# Minibinder design against a Bacillota adenine-specific DNA methyltransferase

An arginine flanked by leucines marks this mostly helical site on the target, a site-specific DNA-methyltransferase (adenine-specific) from Bacillota. All structures and binding outcomes here are computed predictions, with no laboratory measurement behind them.

Target sequence: MENYTNEELTAALWEVASTISKCEKMQGKFAQGTSQCSLLRNRIKAMDISKLLIENKLAKKEQKIIEQYTKEELIKALKPVVSVISKCEKAQGKFEEGTTHHRRLENLIKAMNISKGLLEEQLTLME

Starting binder, 64 residues: MRRRRRRLSKEEVEELMEDAVDSFLVAEVVASASGASSEEVEEALIEQLMRLFAYIEELEEEEQ

This is the structural model for those sequences.
């Protein structure tokens, strides 16, 4: 039973939207048709899926995710989310609790864990 | 005269580039927490990512 407060979901949405914006800025530095542009497009898609899941949870609507994305697309979205968690956790271990660095990383970790949980929940429903 | 130590497959290059993107996202959070979250810091981080991509591409094997 996953209990997310509206505050936690709203914070997660903000972090995911910020991540999308950063990926879009990076993507803009590469010509269309390059592997770098395609790689960033796939990252943006994974974050767009996360954003939709969080938005639906906030609005208490879940039926639109199955109309927009396949099970395979949801499985592929899990990898970037897990990767960001792993890298945040490694970086966070270099900072003391109570520091700004530790707190900022905790916020991103929490958002990505919410995204992961919602992805996993959705994938279980699509068995 | 200069020799590269190791050559990477196309798949290995792609994996490193994916890791680099995710590491950049984390690095921006850390840089922002250092008390200077500005457009200049973000642009500098993107420039470093682009240099890292160029380095990774130089490691790629020249095969199909």
């Amino acid at each position: 039973m996953e209990n997310y407060t509206n505050e936690e979901l709203t914070a997660a949405l903000w972090e995911v939207a910020s991540t999308i914006s950063k990926c879009e800025k990076m993507q803009g530095k590469f010509a269309q048709g390059t592997s770098q542009c395609s790689l960033l497009r796939n990252r943006i898609k994974a974050m767009d899926i996360s954003k939709l899941l969080i938005e639906n949870k906030l609005a208490k609507k879940e039926q639109k995710i199955i109309e927009q994305y396949t099970k395979e697309e949801l499985i592929k979205a899990l990898k970037p989310v897990v990767s960001v968690i792993s890298k945040c956790e490694k970086a966070q271990g270099k900072f003391e609790e109570g520091t700004t660095h530790h707190r900022r990383l905790e916020n991103l970790i929490k958002a990505m864990n919410i995204s992961k949980g919602l992805l996993e929940e959705q994938l279980t429903l699509m068995e | 005269m200069r020799r590269r130590r190791r050559r990477l497959s196309k798949e290995e290059v792609e994996e490193l580039m994916e890791d680099a993107v995710d590491s950049f996202l984390v690095a921006e959070v850390v840089a922002s927490a250092s008390g200077a979250s500005s457009e200049e810091v973000e642009e500098a981080l993107i420039e470093q990512l682009m240099r890292l991509f160029a380095y990774i591409e130089e490691l790629e094997e020249e095969e199909q």

That arginine, target Arg43, forms a salt bridge with Asp22 on the binder's first helix. The same helix lays Val21, Leu25, Val26 and Val30 along a lysine-rimmed nonpolar surface, while the second helix covers target Met26, Lys29 and Phe30. Each mutant is made from the incumbent, the best design so far.

1. D19Y lowers predicted affinity. Binder Asp19 lies against target Lys87 and pairs with its charge, which tyrosine cannot do. The mutant has no reliable placement, so the ring's contacts are unknown.

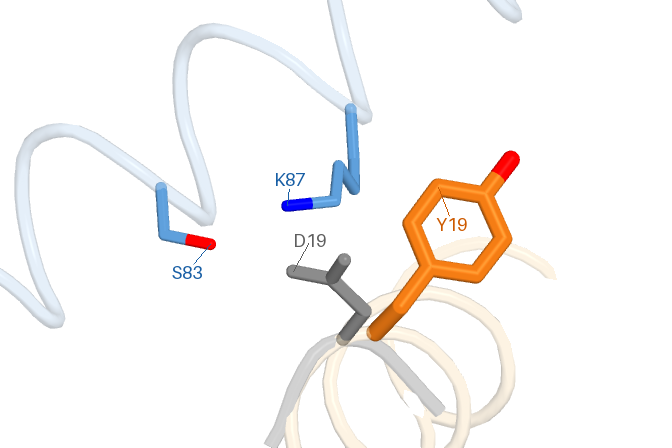
D19Y beside target Ser83 and Lys87, with the old side chain gray, the new one orange and target residues blue. These views use one predicted model apiece and draw its polar contacts as dashes; a bond that most other predictions lack is treated as absent in the text.

2. With D19G, V26A and V30S, the modelled interaction gets weaker. The original side chains touch target Lys87, Cys88, Phe95 and Leu105. Trimming them plausibly costs a salt bridge and nonpolar packing, but the complex is too uncertain to show which matters more.

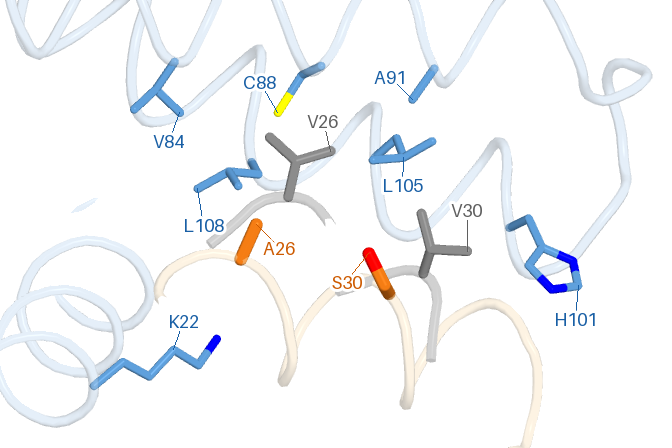
V26A and V30S overlaid on the earlier design's pose, near target Cys88, Ala91 and Leu105.

3. The D22N mutant is expected to be a weaker binder, with no dependable bound position. Binder Asp22 pairs with target Arg43, hydrogen-bonds to Ser83 and rests on Val84. Asparagine is nearly the same size but neutral, suggesting that the charge matters.

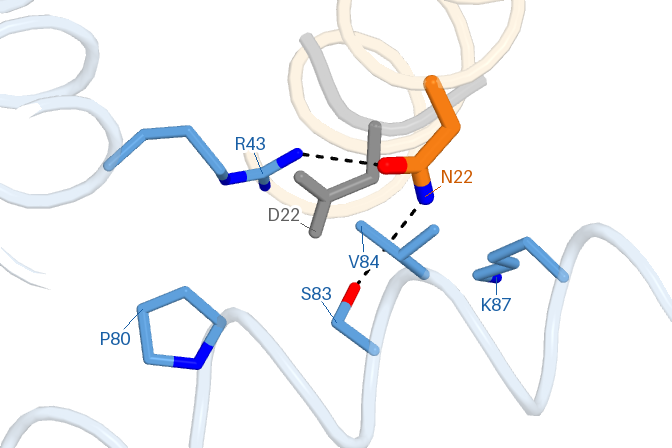
D22N among target Arg43, Ser83 and Val84.

4. E18W and V26W together reduce predicted affinity. Binder Glu18 lies on target Leu39 and Arg43 and pairs with Lys79, while binder Val26 meets target Lys87 and Cys88. The indoles may be too bulky, though neither can be located reliably.

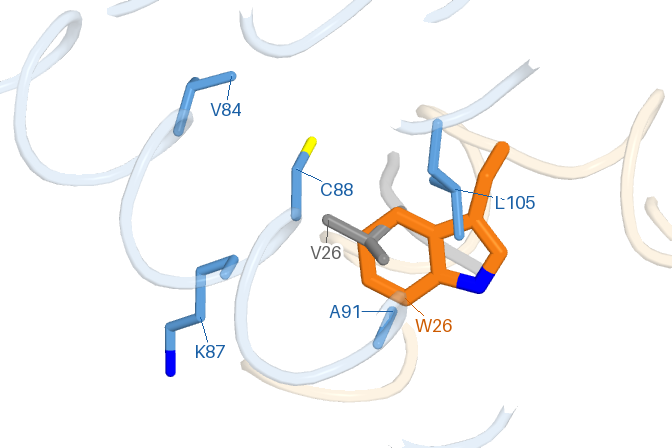
V26W near target Lys87, Cys88 and Ala91.

5. E28S with S32E raises predicted affinity, and this mutant becomes the incumbent. The salt bridge to target Lys22 moves one helical turn, from binder position 28 to 32, while Ser28 still touches that lysine. The new geometry may suit the charge pair better, although binder Ala33 loses contact with target Thr100.

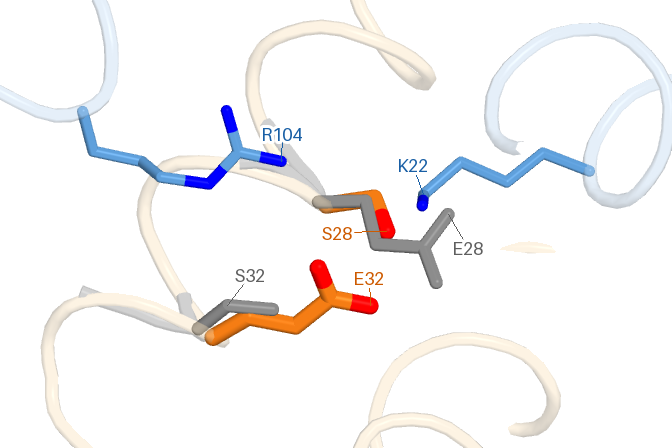
E28S and S32E with target Lys22 and Arg104.

6. Q48R leaves predicted affinity about the same and is not kept. Neither side chain holds a lasting contact with the target, which probably explains the indifference. A new contact between binder Ser23 and target Lys87 brings no evident benefit.

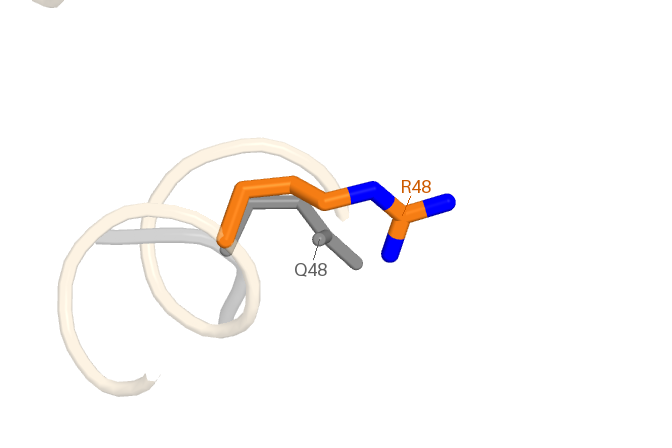
Q48R, with no target residue near enough to draw.

7. R3P, E18R and F24W make the modelled interaction much weaker and its geometry uncertain. Binder Arg3 has no settled partner, and Phe24 only grazes target Met26. Reversing binder Glu18's charge beside target Arg43 and Lys79 is a plausible cause, though it is not tested alone.

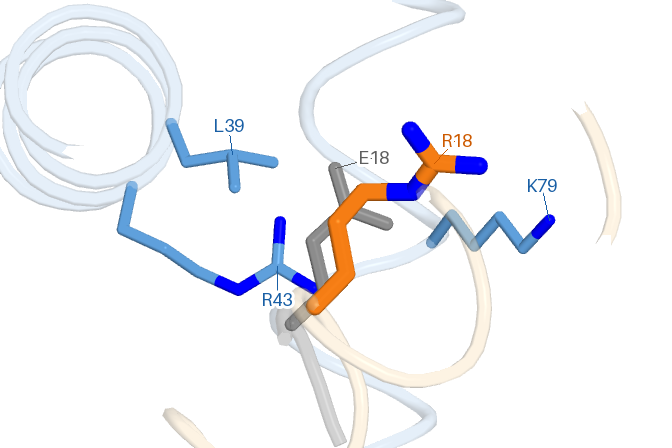
E18R beside target Leu39, Arg43 and Lys79.

8. V21L, I46M and E57M give what is expected to be a stronger binder, and all are carried forward. Binder Leu21 keeps valine's contact with target Leu40 and also reaches Met26 and Arg43. Binder Met46 stays on target Met26 and Lys29, and binder Met57 gives up a hydrogen bond to target Gln36. Fuller packing at position 21 could explain the gain, but the substitutions cannot be separated.

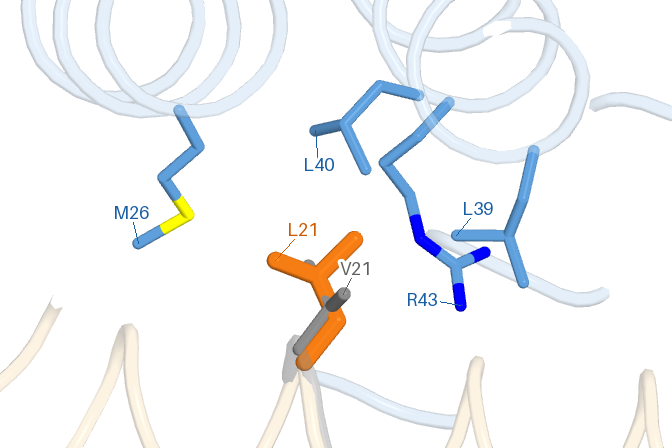
V21L among target Met26, Leu40 and Arg43.

9. After E14A and D19V, predicted affinity is far lower. Binder position 14 skims target Leu39 either way, and binder Val19 sits more fully on target Lys87 than the incumbent's aspartate. Elsewhere, binder Glu42 loses packing against target Lys25. These shifts hardly explain so large a drop; removing acids near a basic surface might.

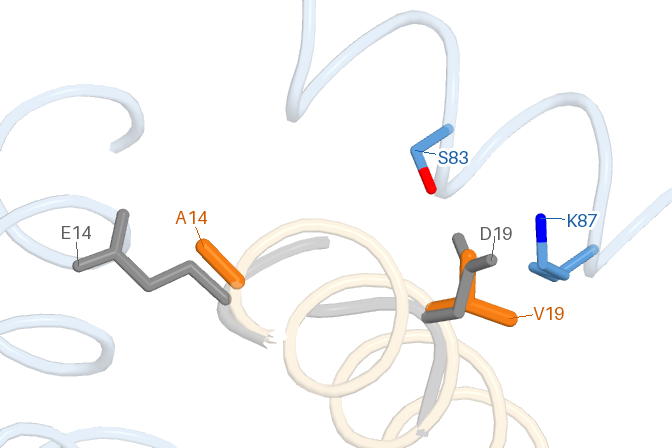
D19V and E14A, with target Ser83 and Lys87.

10. The combination D22F, E32T and A33V is expected to bind far more weakly, and no trustworthy complex emerges. It removes the acids that pair with target Arg43 and Lys22 and adds bulk beside target His101 and Arg104. Any of these could contribute.

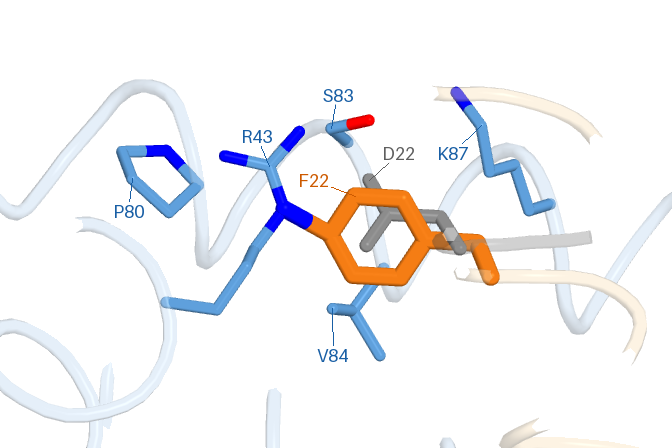
D22F near target Arg43, Ser83 and Val84.

11. L21V with L49E sharply lowers predicted affinity and leaves the binder's placement unresolved. Valine shortens the reach toward target Met26 and Arg43, but earlier incumbents accommodate it. Suspicion therefore falls more on binder Glu49, which puts a charge where leucine covered nonpolar target Met26.

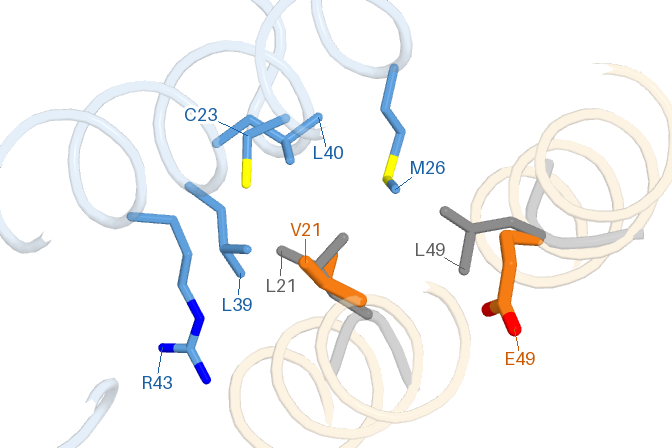
L21V and L49E with target Met26, Leu40 and Arg43.

12. With E14A and M46V, the modelled interaction is essentially unchanged, so the incumbent stays. Binder Val46 meets target Met26 and Lys29 as methionine does, and binder Ala14 still brushes target Leu39. Tolerance of E14A here points toward D19V as the problem in mutant 9.

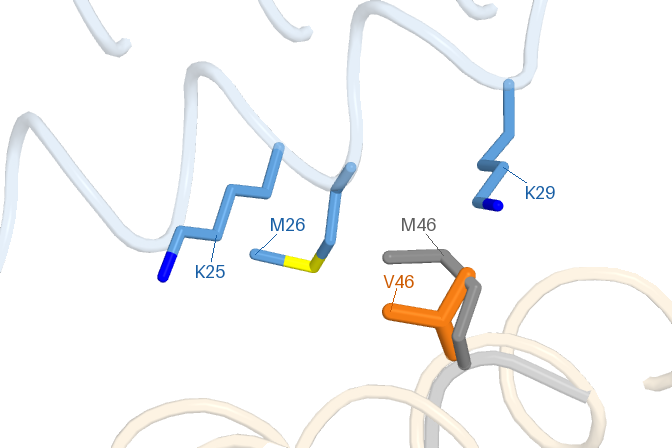
M46V beside target Lys25, Met26 and Lys29.

13. E18W alone is expected to make a much weaker binder. Tryptophan touches target Arg43 and Pro80 but loses glutamate's packing on Leu39 and the backbone hydrogen bond with Arg43. A slender acid seems to suit this basic neighbourhood better than a broad ring.

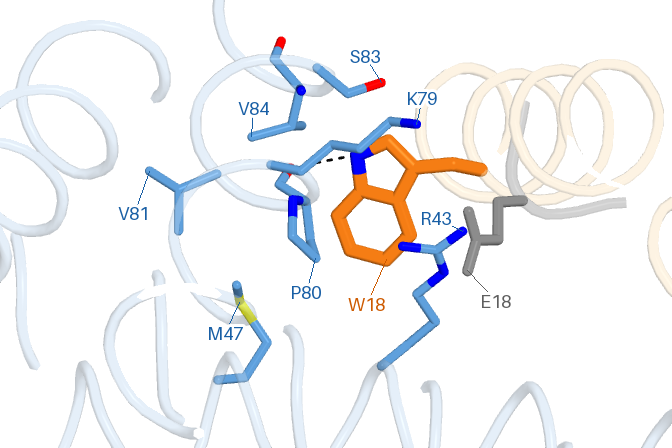
E18W among target Arg43, Lys79 and Pro80.

14. L25M, E42R and F53H cause a steep fall in predicted affinity. Binder Leu25 normally sits on target Lys22, Cys23 and Met26, binder Glu42 pairs with target Lys25, and binder Phe53 covers target Phe30 and Gln36. Charge repulsion and poorer packing are both possible, with no credible arrangement to distinguish them.

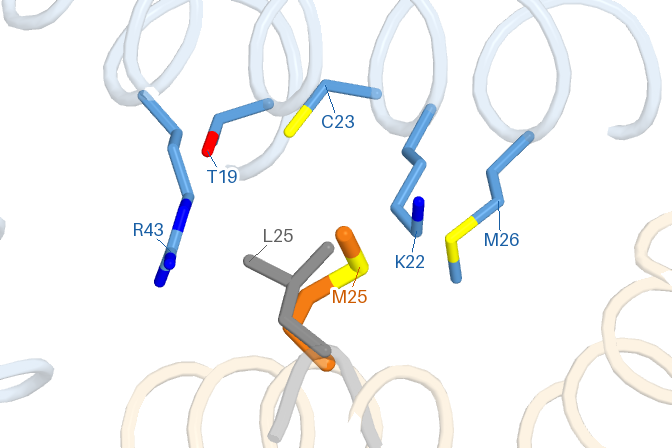
L25M near target Lys22, Cys23 and Met26.

15. S34L makes little difference to predicted affinity and is not adopted. Packing against target His101 replaces a hydrogen bond to it. Binder Leu25 and Val29 gain contacts while Leu21, Asp22 and Ser28 lose some, in an apparently even trade.

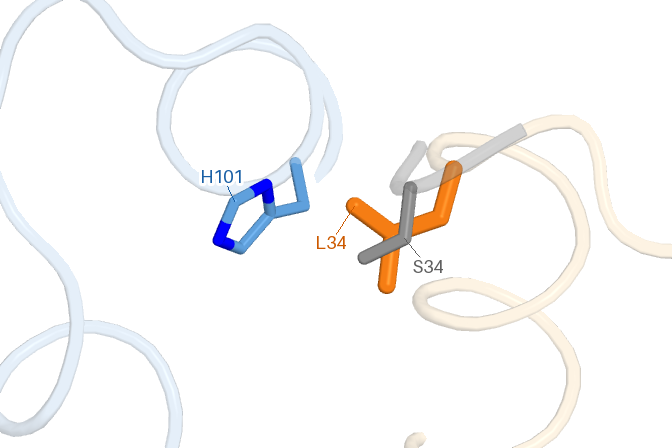
S34L beside target His101.

16. With L21K and L25M, the modelled interaction gets far weaker, and the binder cannot be placed with confidence. Lysine would bring positive charge to the spot between target Met26, Leu40 and Arg43, a likely mismatch. L25M also appears in mutant 14, so it may share responsibility.

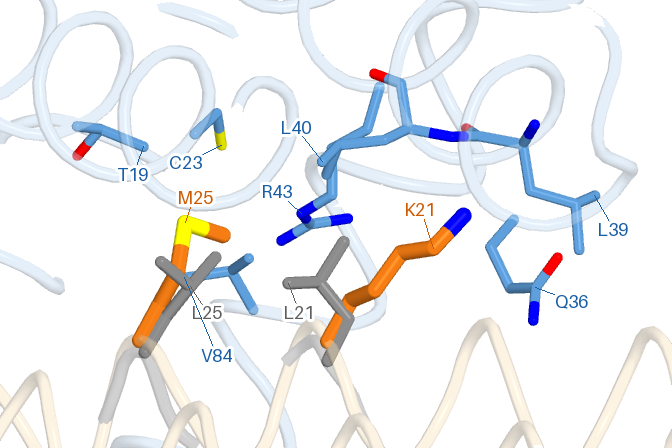
L25M and L21K among target Cys23, Leu40 and Arg43.

17. E18A and L25F leave predicted affinity roughly level, and the incumbent stands. Binder Ala18 only grazes target Leu39 and Arg43, while binder Phe25 exchanges target Cys23 and Met26 for Thr19, Val84 and Leu108. Either both substitutions are tolerated or one offsets the other.

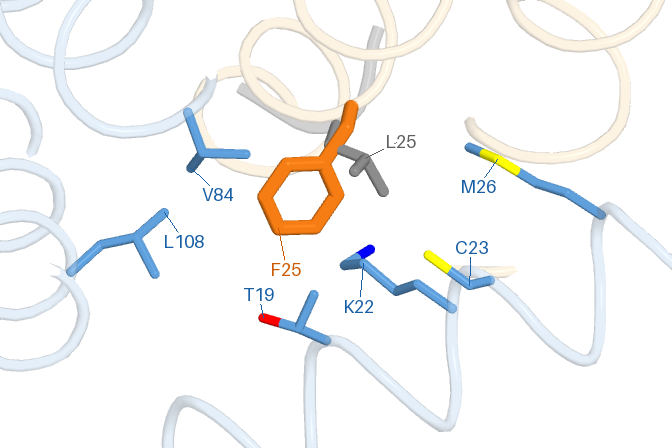
L25F with target Thr19, Lys22, Val84 and Leu108.

18. F24W makes the modelled interaction stronger and joins the incumbent. Binder Phe24 has no persistent contact at this stage, whereas the larger indole reaches target Lys22 and Met26, probably covering their nonpolar portions. Binder Glu32 also gains a salt bridge to target Arg104. This suggests that the loss in mutant 7 comes from its other substitutions.

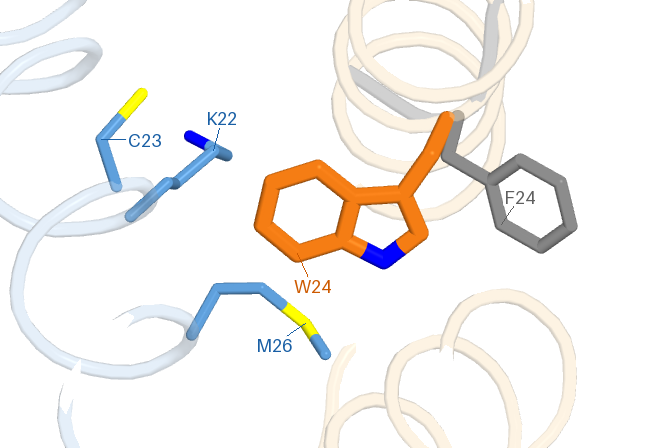
F24W beside target Lys22, Cys23 and Met26.

19. With L21F, predicted affinity is much lower. The ring keeps target Leu40 and Arg43, leaves Leu39 and reaches Cys23 and Met26, while binder Leu25 shifts off target Cys23. Crowding is a possible reason, but the contacts alone do not explain the size of the loss.

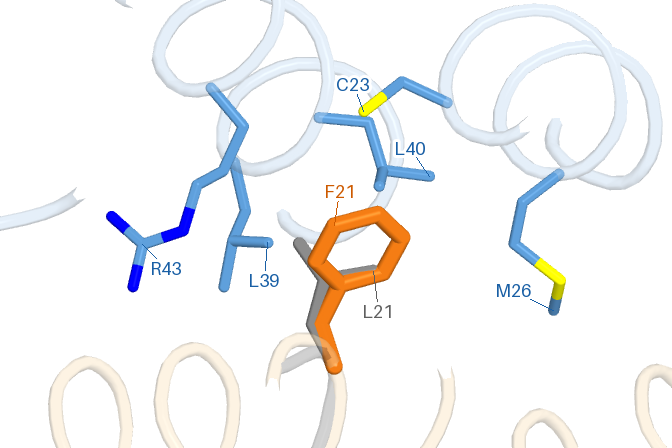
L21F among target Cys23, Met26, Leu40 and Arg43.

The best design is mutant 18, which carries V21L, F24W, E28S, S32E, I46M and E57M. Its interface is modelled with confidence, and its predicted affinity is far higher than the starting binder's.

Final sequence: MRRRRRRLSKEEVEELMEDALDSWLVASVVAEASGASSEEVEEALMEQLMRLFAYIMELEEEEQ

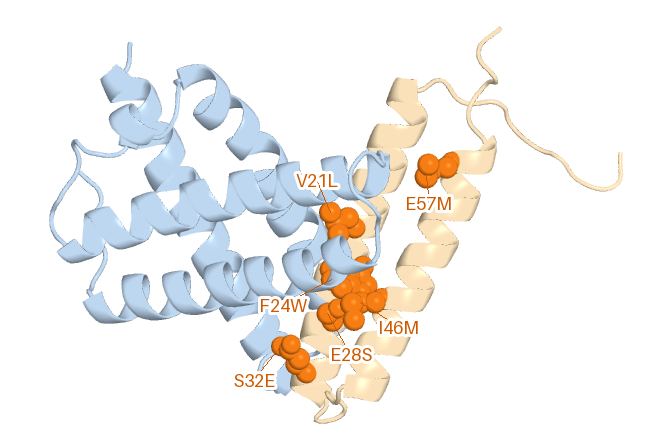
The whole final complex, with the target pale blue, the binder pale orange and side chains that differ from the start as orange spheres.

The predictions favor a binder that sets acids against this target's basic residues. The clearest cases are binder Asp22 at target Arg43 and binder Asp19 at target Lys87. In the best design, binder Glu32 also bridges target Lys22 and Arg104, and binder Glu18 and Glu42 pair with target Lys79 and Lys25, respectively.

Between these charges, the predictions favor nonpolar side chains of fitting size: leucine at binder position 21, tryptophan at 24, and leucine or possibly phenylalanine at 25. Binder Val26, Val30, Leu49 and Phe53 extend the packing, though none is tested alone, and positions 34, 46 and 48 appear to allow some variation. The single substitutions argue against neutralizing binder Asp22 and against large rings at 18, 19 or 21. Less directly, the combined ones warn against positive charge at 18, 21 or 42, and against an acid at 49, facing target Met26.